The target is a DUF1310 family protein from Carnobacteriaceae: MKKIIKYATALSTIVLAGTAYQYKKQLDKQHLCDTILSNAKTDSRLQGHVVGSFINMTKEYSDVFDMNVFVGGVTTTQYTYDFVADAQTGALLALHQQIRL

The starting binder is a nanobody: EVQLVESGGGTVQPGGSLRLSCEVSGTVRFILRAGWDRQAPGKQRELVATIWGLNLTKYADSVKGRFAISRDKDKNTVYLEMNNLKPEDTAVYYCDVAFIPSGSRGTGDSWGQGTQVTVSS

Modelled complex:
Amino acid sequence: MKKIIKYATALSTIVLAGTAYQYKKQLDKQHLCDTILSNAKTDSRLQGHVVGSFINMTKEYSDVFDMNVFVGGVTTTQYTYDFVADAQTGALLALHQQIRL
Amino acid sequence: EVQLVESGGGTVQPGGSLRLSCEVSGTVRFILRAGWDRQAPGKQRELVATIWGLNLTKYADSVKGRFAISRDKDKNTVYLEMNNLKPEDTAVYYCDVAFIPSGSRGTGDSWGQGTQVTVSS
């Protein structure tokens, strides 16, 4: 009984520590992505009023920038834009105004 | 200079399947967004599917659950899996991409020439 309780307690502590680490890592990523979206929505190159935005929270390695990046978009009353951001710093690396069909 | 070559079109019976491919070549180092549009005779061009990065997708309501867009980053290729095809899916399908050329010289768009999909009995 004591031996079983001791192992179960130790396993619970290890799982809690790993869960807390993953939770903090997810919060840091979410904060960075929120900052990227704020920067994208306030970029001086945008035309019109912002009506929506999104970001793909799955990083992608880019040979062009030699780093991991996030991609996303901003929609305004006039245009739709695609963007690329540095996955470590949150700096906008590119902003693309979509050409209408 | 960027070229898009679509392939995989053809004629199938209703309920059939096709896989369209779009090979992107030239000075493309990164694709921000890829997609497929279609245009049937006498109709306006319609957005079918879009992918941002490798895994963020959006579909027209008329194709949800039947079509799947994907990318192969290593081949710079965009795919459209089309299942349970219907006569109303008959159209010319066009690949489109938003891309970053070599370095940070800005961005570009490119469209392919289209590939015909015909669904008939």
């Amino acid at each position: 009984m004591k031996k079983i309780i001791k192992y179960a307690t130790a396993l619970s502590t290890i799982v809690l520590a790993g869960t807390a680490y993953q939770y903090k890592k997810q919060l840091d990523k979410q904060h960075l992505c929120d900052t990227i979206l704020s920067n994208a929505k306030t970029d001086s190159r945008l035309q019109g009023h912002v009506v929506g935005s999104f970001i793909n929270m799955t990083k992608e390695y880019s040979d062009v920038f030699d780093m991991n990046v996030f991609v996303g978009g901003v929609t305004t009353t006039q245009y739709t834009y695609d963007f690329v951001a540095d996955a470590q710093t949150g700096a906008l690396l590119a902003l693309h105004q979509q050409i209408r069909l | 200079e960027v070229q898009l070559v679509e392939s995989g079109g053809g004629t199938v019976q209703p309920g059939g399947s096709l896989r369209l491919s779009c090979e992107v070549s030239g000075t493309v180092r990164f694709i921000l967004r890829a997609g497929w549009d279609r245009q049937a005779p006498g109709k306006q061009r319609e957005l079918v599917a879009t992918i941002w990065g490798l895994n963020l997708t959006k579909y027209a309501d008329s194709v949800k659950g039947r079509f799947a867009i994907s990318r192969d980053k290593d081949k710079n290729t965009v795919y459209l899996e089309m299942n349970n095809l219907k006569p109303e899916d008959t159209a010319v399908y066009y690949c489109d991409v938003a891309f970053i050329p070599s370095g940070s010289r800005g961005t570009g768009d490119s469209w392919g020439q289209g590939t015909q999909v015909t669904v008939s009995s």

Numbering is sequential along each chain. All structures and effects described here are predictions from a structural model, plausible but unverified.

The site consists of target strands and adjoining loops. The binder's CDR1 covers target Val69, Val71 and Val84 and forms a salt bridge with Asp82. CDR2 meets target Phe54, Asn56 and Thr58, while CDR3 reaches Val64, Phe65, His96 and Ile99. Each round mutates the template, meaning the best design so far.

## Round 1: S102D

Problem: Binder Ser102, in CDR3, has no lasting contact with the target. After S102D, is binding more or less avid?

Solution: Apparently neither; predicted binding looks about the same. The aspartate finds no steady partner either, and the template keeps serine.

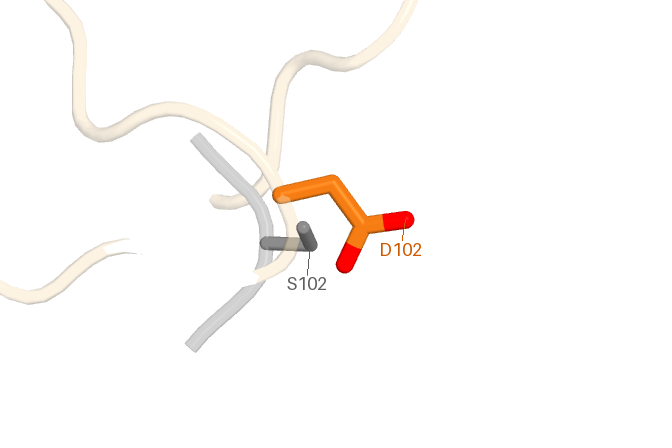
S102D, with no target residue near enough to draw; close-ups show the old side chain in gray, the new in orange and target residues in blue. Only one of the repeated predictions is pictured each time, with dashes for its possible hydrogen bonds; the text goes by what most predictions agree on, which may be fewer bonds.

## Round 2: N55P

Problem: Binder Asn55, in CDR2, hydrogen-bonds to target Asn56 and Thr58. Is binding lost with N55P?

Solution: Yes, predicted binding declines sharply, so asparagine stays. The modelled placement is too uncertain to read contacts from. Proline lacks a polar side chain and restricts the backbone, so it may both remove the bonds and distort the loop.

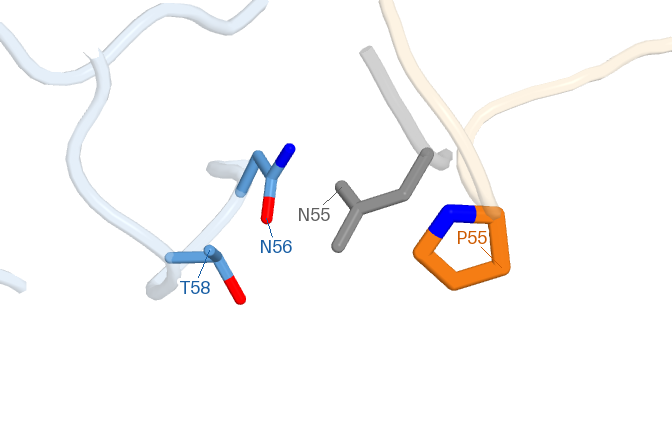
N55P with target Asn56 and Thr58.

## Round 3: L56W

Problem: Binder Leu56, in CDR2, rests against target Phe54 and Asn56. What happens to binding when the binder carries L56W?

Solution: Binding is predicted to stay level, and leucine remains. Tryptophan touches the same residues, suggesting that there is room for a large ring but little to gain from it.

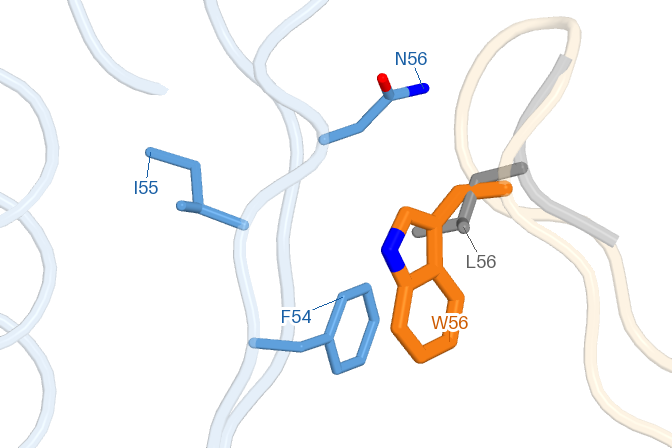
L56W with target Phe54, Ile55 and Asn56.

## Round 4: D109Q

Problem: Binder Asp109, in CDR3, hydrogen-bonds to target His96 and touches Ile99. What consequence does D109Q have?

Solution: Predicted binding becomes stronger, and the mutation joins the template. Glutamine keeps both contacts and adds a hydrogen bond to the backbone of target Ile99. Its longer reach and its amide, which can donate as well as accept hydrogen bonds, probably make this possible.

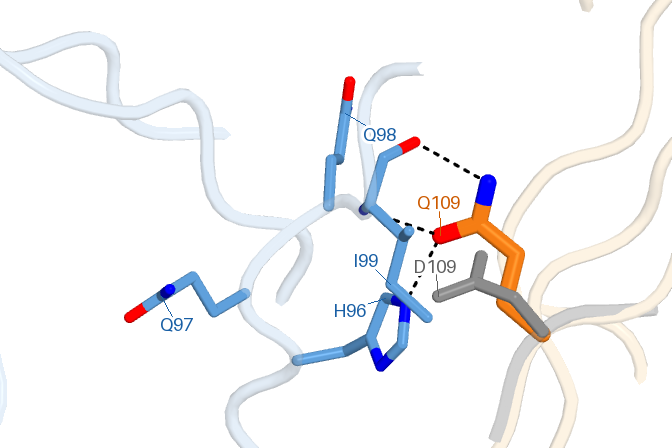
D109Q with target His96, Gln97, Gln98 and Ile99.

## Round 5: S102D

Problem: Binder Ser102 still has no steady target partner. Say we engineer S102D into the template that now carries Gln109. Gain, loss, or no real change?

Solution: A predicted gain, and Asp102 is carried forward. It makes no lasting target contact, so the contacts explain neither the gain nor the difference from round 1.

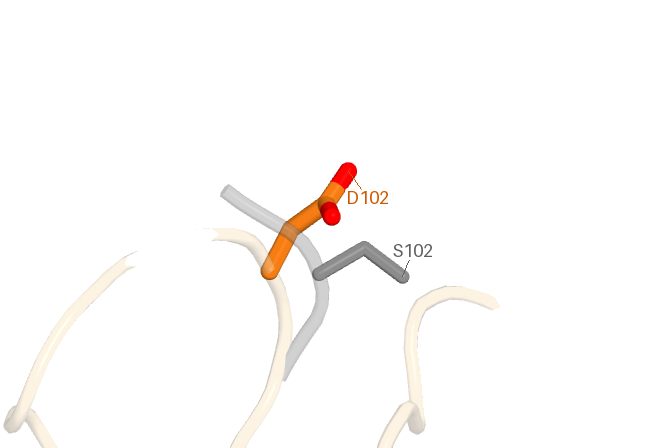
S102D, with no target residue close enough to show.

## Round 6: T107W

Problem: Binder Thr107, in CDR3, lies against target His96 and hydrogen-bonds to it. After T107W, is binding more or less avid?

Solution: Less avid, the model suggests, so threonine stays. Tryptophan touches target His96 and Ile99 but lacks the hydrogen bond. Elsewhere, binder Phe30 leaves target Val84, binder Ala98 leaves target His96, and binder Trp52 loses its bond to target Asp82. The small polar residue may help seat the wider interface.

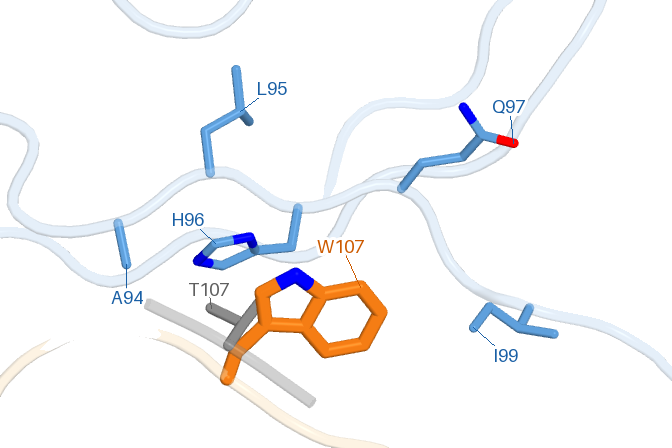
T107W with target Ala94, Leu95, His96, Gln97 and Ile99.

## Round 7: L56D

Problem: Binder Leu56 sits against target Phe54 and Asn56. Is binding lost with L56D?

Solution: Yes, computed binding falls steeply, and the mutation is dropped. Aspartate keeps both neighbours, but binder Thr107 loses its bond to target His96, even as other contacts appear. Placing a charge against the target's aromatic Phe54 probably costs hydration without supplying a compensating partner.

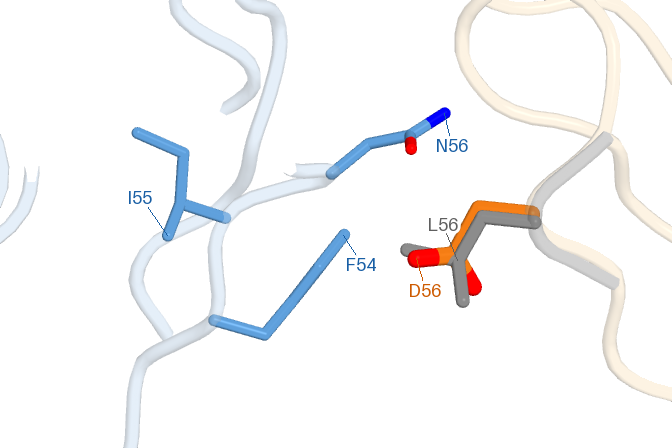
L56D with target Phe54, Ile55 and Asn56.

## Round 8: R29M

Problem: Binder Arg29, in CDR1, leans on target Val64. What happens to binding with R29M?

Solution: Binding is expected to stay level, and the template keeps arginine. Methionine only grazes target Val64, and binder Ile100 loses touch with that valine too, which suggests these contacts contribute little.

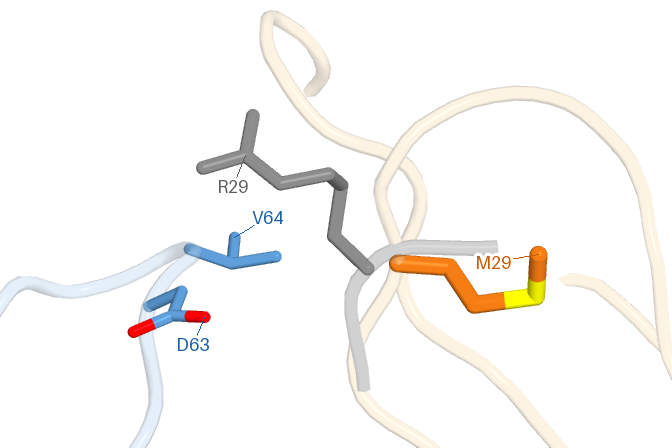
R29M with target Asp63 and Val64.

## Round 9: L32I

Problem: In the template, CDR1 residue Leu32 contacts target Asp82 and Val84. What consequence does L32I have?

Solution: Modelled binding becomes stronger, and Ile32 enters the template. It keeps target Val84 and exchanges Asp82 for Val71. Branching closer to the backbone seems to direct the same nonpolar bulk toward the valines, which suit it better than a carboxylate does.

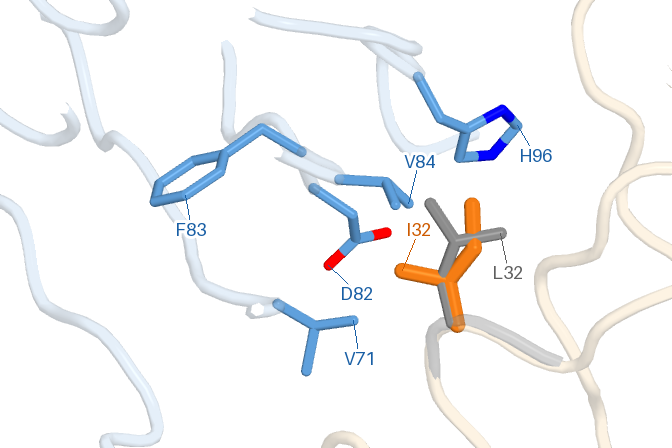
L32I with target Val71, Asp82, Phe83, Val84 and His96.

## Round 10: L56T

Problem: Say we engineer L56T, replacing the binder leucine that meets target Phe54 and Asn56. Gain, loss, or no real change?

Solution: A predicted loss, so leucine stays. Threonine touches both residues and adds a hydrogen bond to target Asn56, but binder Trp52 loses its backbone bond to that residue. Among other shifts, binder Ile32 parts from target Val71. The new bond probably cannot repay these losses and the smaller nonpolar surface.

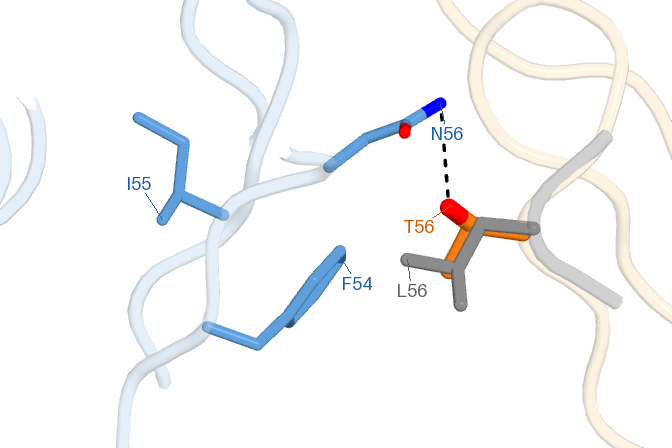
L56T with target Phe54, Ile55 and Asn56.

## Round 11: G53F

Problem: Binder Gly53, in CDR2, just brushes target Asn56, Glu60 and Val71. After G53F, is binding more or less avid?

Solution: Far less avid in the prediction, and glycine remains. The new ring contacts target Glu60, Ser62, Val69 and Val71. Binder Phe30 gives up Glu60, Ser62 and Val69 on the target and meets Val64 and Phe65 instead. The added ring apparently displaces one that already fits well.

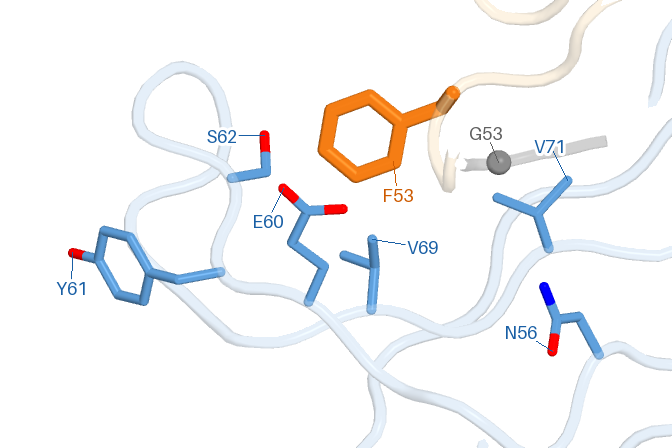
G53F with target Asn56, Glu60, Tyr61, Ser62, Val69 and Val71.

## Round 12: L56V

Problem: Is binding lost with L56V, which shortens the binder side chain lying on target Phe54 and Asn56?

Solution: Yes, predicted binding declines, and the template is unchanged. Valine retains both contacts, while binder Leu54 separates from target Glu60. Since valine and threonine both fall short, a small side chain branched near the backbone seems a poor fit here, polar or not.

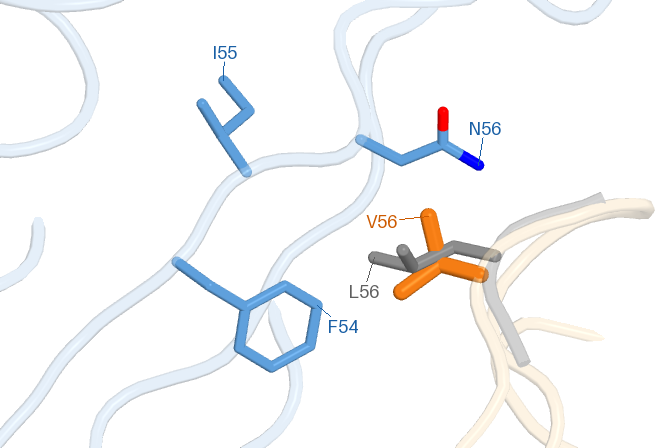
L56V with target Phe54, Ile55 and Asn56.

## Round 13: N55H

Problem: Binder Asn55 hydrogen-bonds to target Asn56 and Thr58 and also rests on the latter. What happens to binding with N55H?

Solution: Binding is predicted to deteriorate greatly, so asparagine stays. Histidine still touches target Thr58 but makes neither bond, and the wider changes include loss of a salt bridge between binder Lys73 and target Glu60. The ring probably cannot put its polar atoms where the amide does.

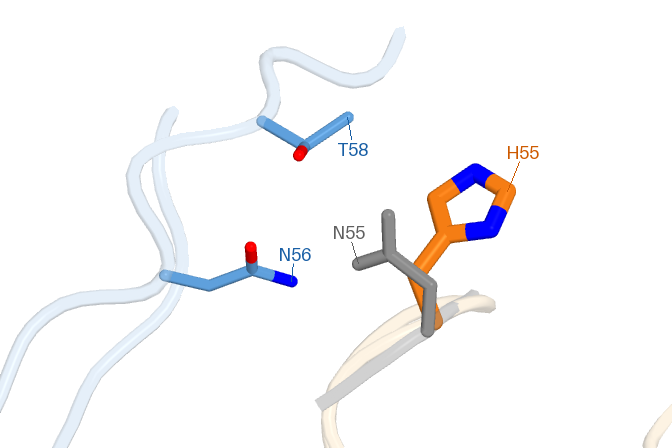
N55H with target Asn56 and Thr58.

## Round 14: N55T

Problem: N55T puts a hydroxyl-bearing side chain in place of the binder amide bonded to target Asn56 and Thr58. What consequence does it have?

Solution: Essentially none; computed binding is about the same, and the template keeps asparagine. Threonine preserves both hydrogen bonds, though it no longer nestles against target Thr58. Set beside proline and histidine, this suggests that the bonds are what matters here.

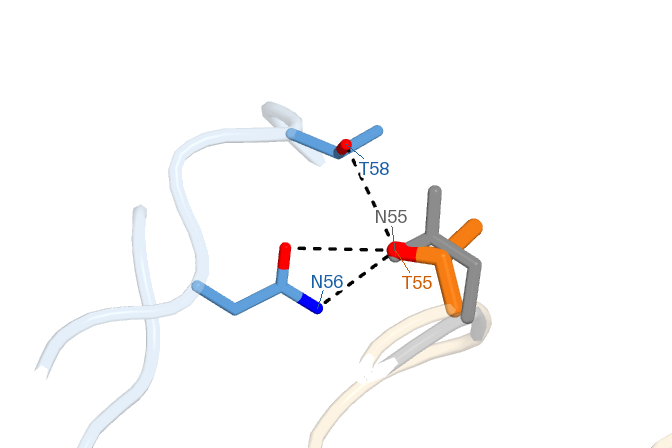
N55T with target Asn56 and Thr58.

## Round 15: Q109I

Problem: Binder Gln109 touches target Ile99 and hydrogen-bonds to its backbone and to His96. Say we engineer Q109I. Gain, loss, or no real change?

Solution: A large predicted loss, so glutamine stays. Isoleucine lies against target Gln98 and Ile99 but forms neither bond, and binder Ala98 loses contact with target His96. A new salt bridge from binder Arg71 to target Glu60 apparently cannot offset the missing polar anchor.

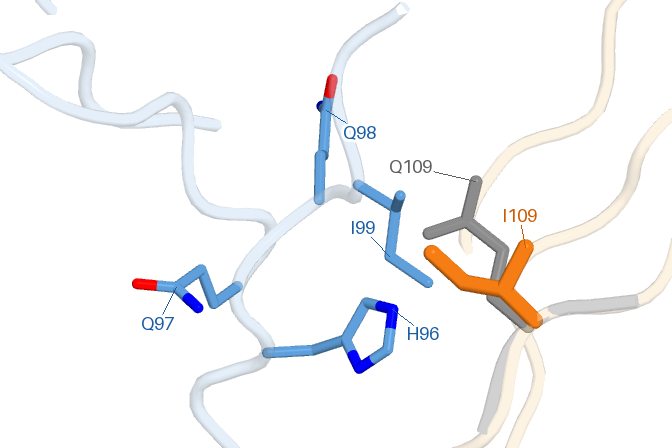
Q109I with target His96, Gln97, Gln98 and Ile99.

## Round 16: L56F

Problem: Binder Leu56 contacts target Phe54 and Asn56. After L56F, is binding more or less avid?

Solution: Apparently neither; modelled binding looks unchanged, and leucine remains. Phenylalanine keeps the same partners, as tryptophan does. A sufficiently large hydrophobic side chain seems to serve, with no clear bonus for an aromatic ring.

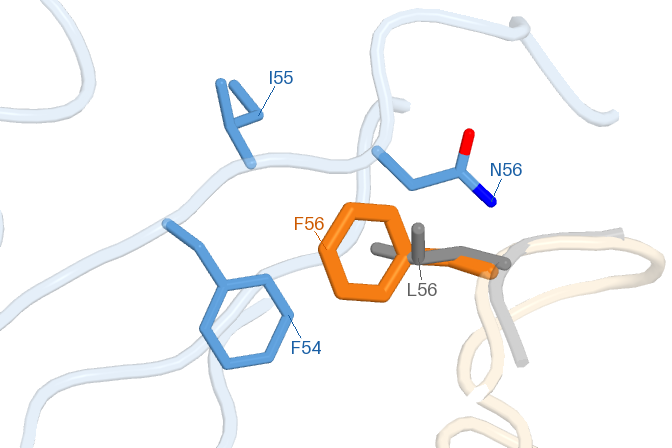
L56F with target Phe54, Ile55 and Asn56.

## Round 17: T107L

Problem: Binder Thr107 both touches and hydrogen-bonds to target His96. Is binding lost with T107L?

Solution: Yes, predicted binding drops heavily, and threonine stays. Leucine touches the histidine without bonding to it, and binder Phe30, Trp52 and Ala98 lose the same contacts as with T107W. Both mutations remove the hydroxyl and add bulk, so either change could be responsible.

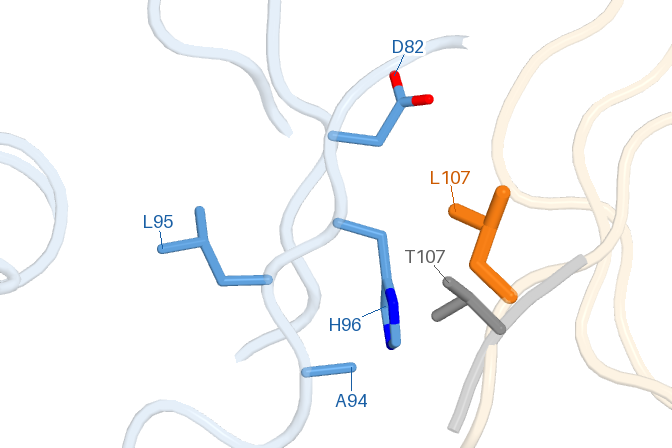
T107L with target Asp82, Ala94, Leu95 and His96.

## What the target asks of a binder

The best design carries L32I, S102D and D109Q, and is predicted to bind far better than the start, with a confidently modelled interface: EVQLVESGGGTVQPGGSLRLSCEVSGTVRFIIRAGWDRQAPGKQRELVATIWGLNLTKYADSVKGRFAISRDKDKNTVYLEMNNLKPEDTAVYYCDVAFIPDGSRGTGQSWGQGTQVTVSS

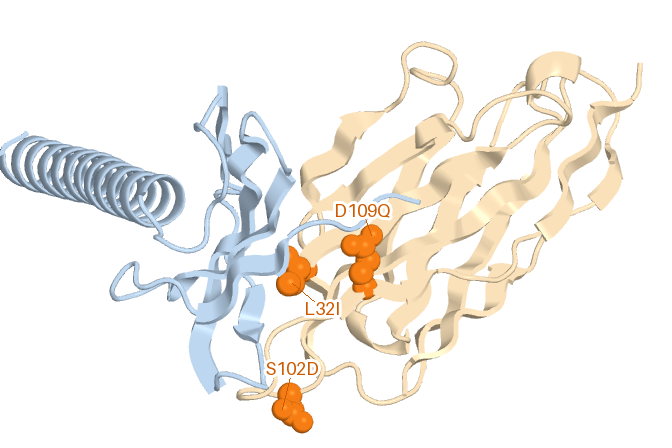
The final complex, with the target in pale blue, the binder in pale orange and the side chains changed by L32I, S102D and D109Q as orange spheres.

The predictions favor nonpolar cover for the target's strand valines, supplied by binder Phe30 and Ile32, and a sizeable hydrophobic residue at binder position 56 (leucine, phenylalanine or tryptophan) against target Phe54. Binder Arg33 and Trp52 engage target Asp82, binder Lys73 pairs with target Glu60, and binder Trp111 covers target Ile99 and Leu101, though no round mutates these positions.

The predictions also favor well-placed hydrogen bonds from the binder: asparagine or threonine at 55 for target Asn56 and Thr58, threonine at 107 for target His96, and glutamine at 109 for that histidine and the target's Ile99 backbone. Binder Asp102 helps in the Gln109 template, for no reason visible in the contacts.

In the binder, they argue against proline or histidine at 55, short or acidic side chains at 56, hydrophobic replacements at 107 and 109, and a bulky ring at 53, where glycine appears to leave Phe30 the room it needs.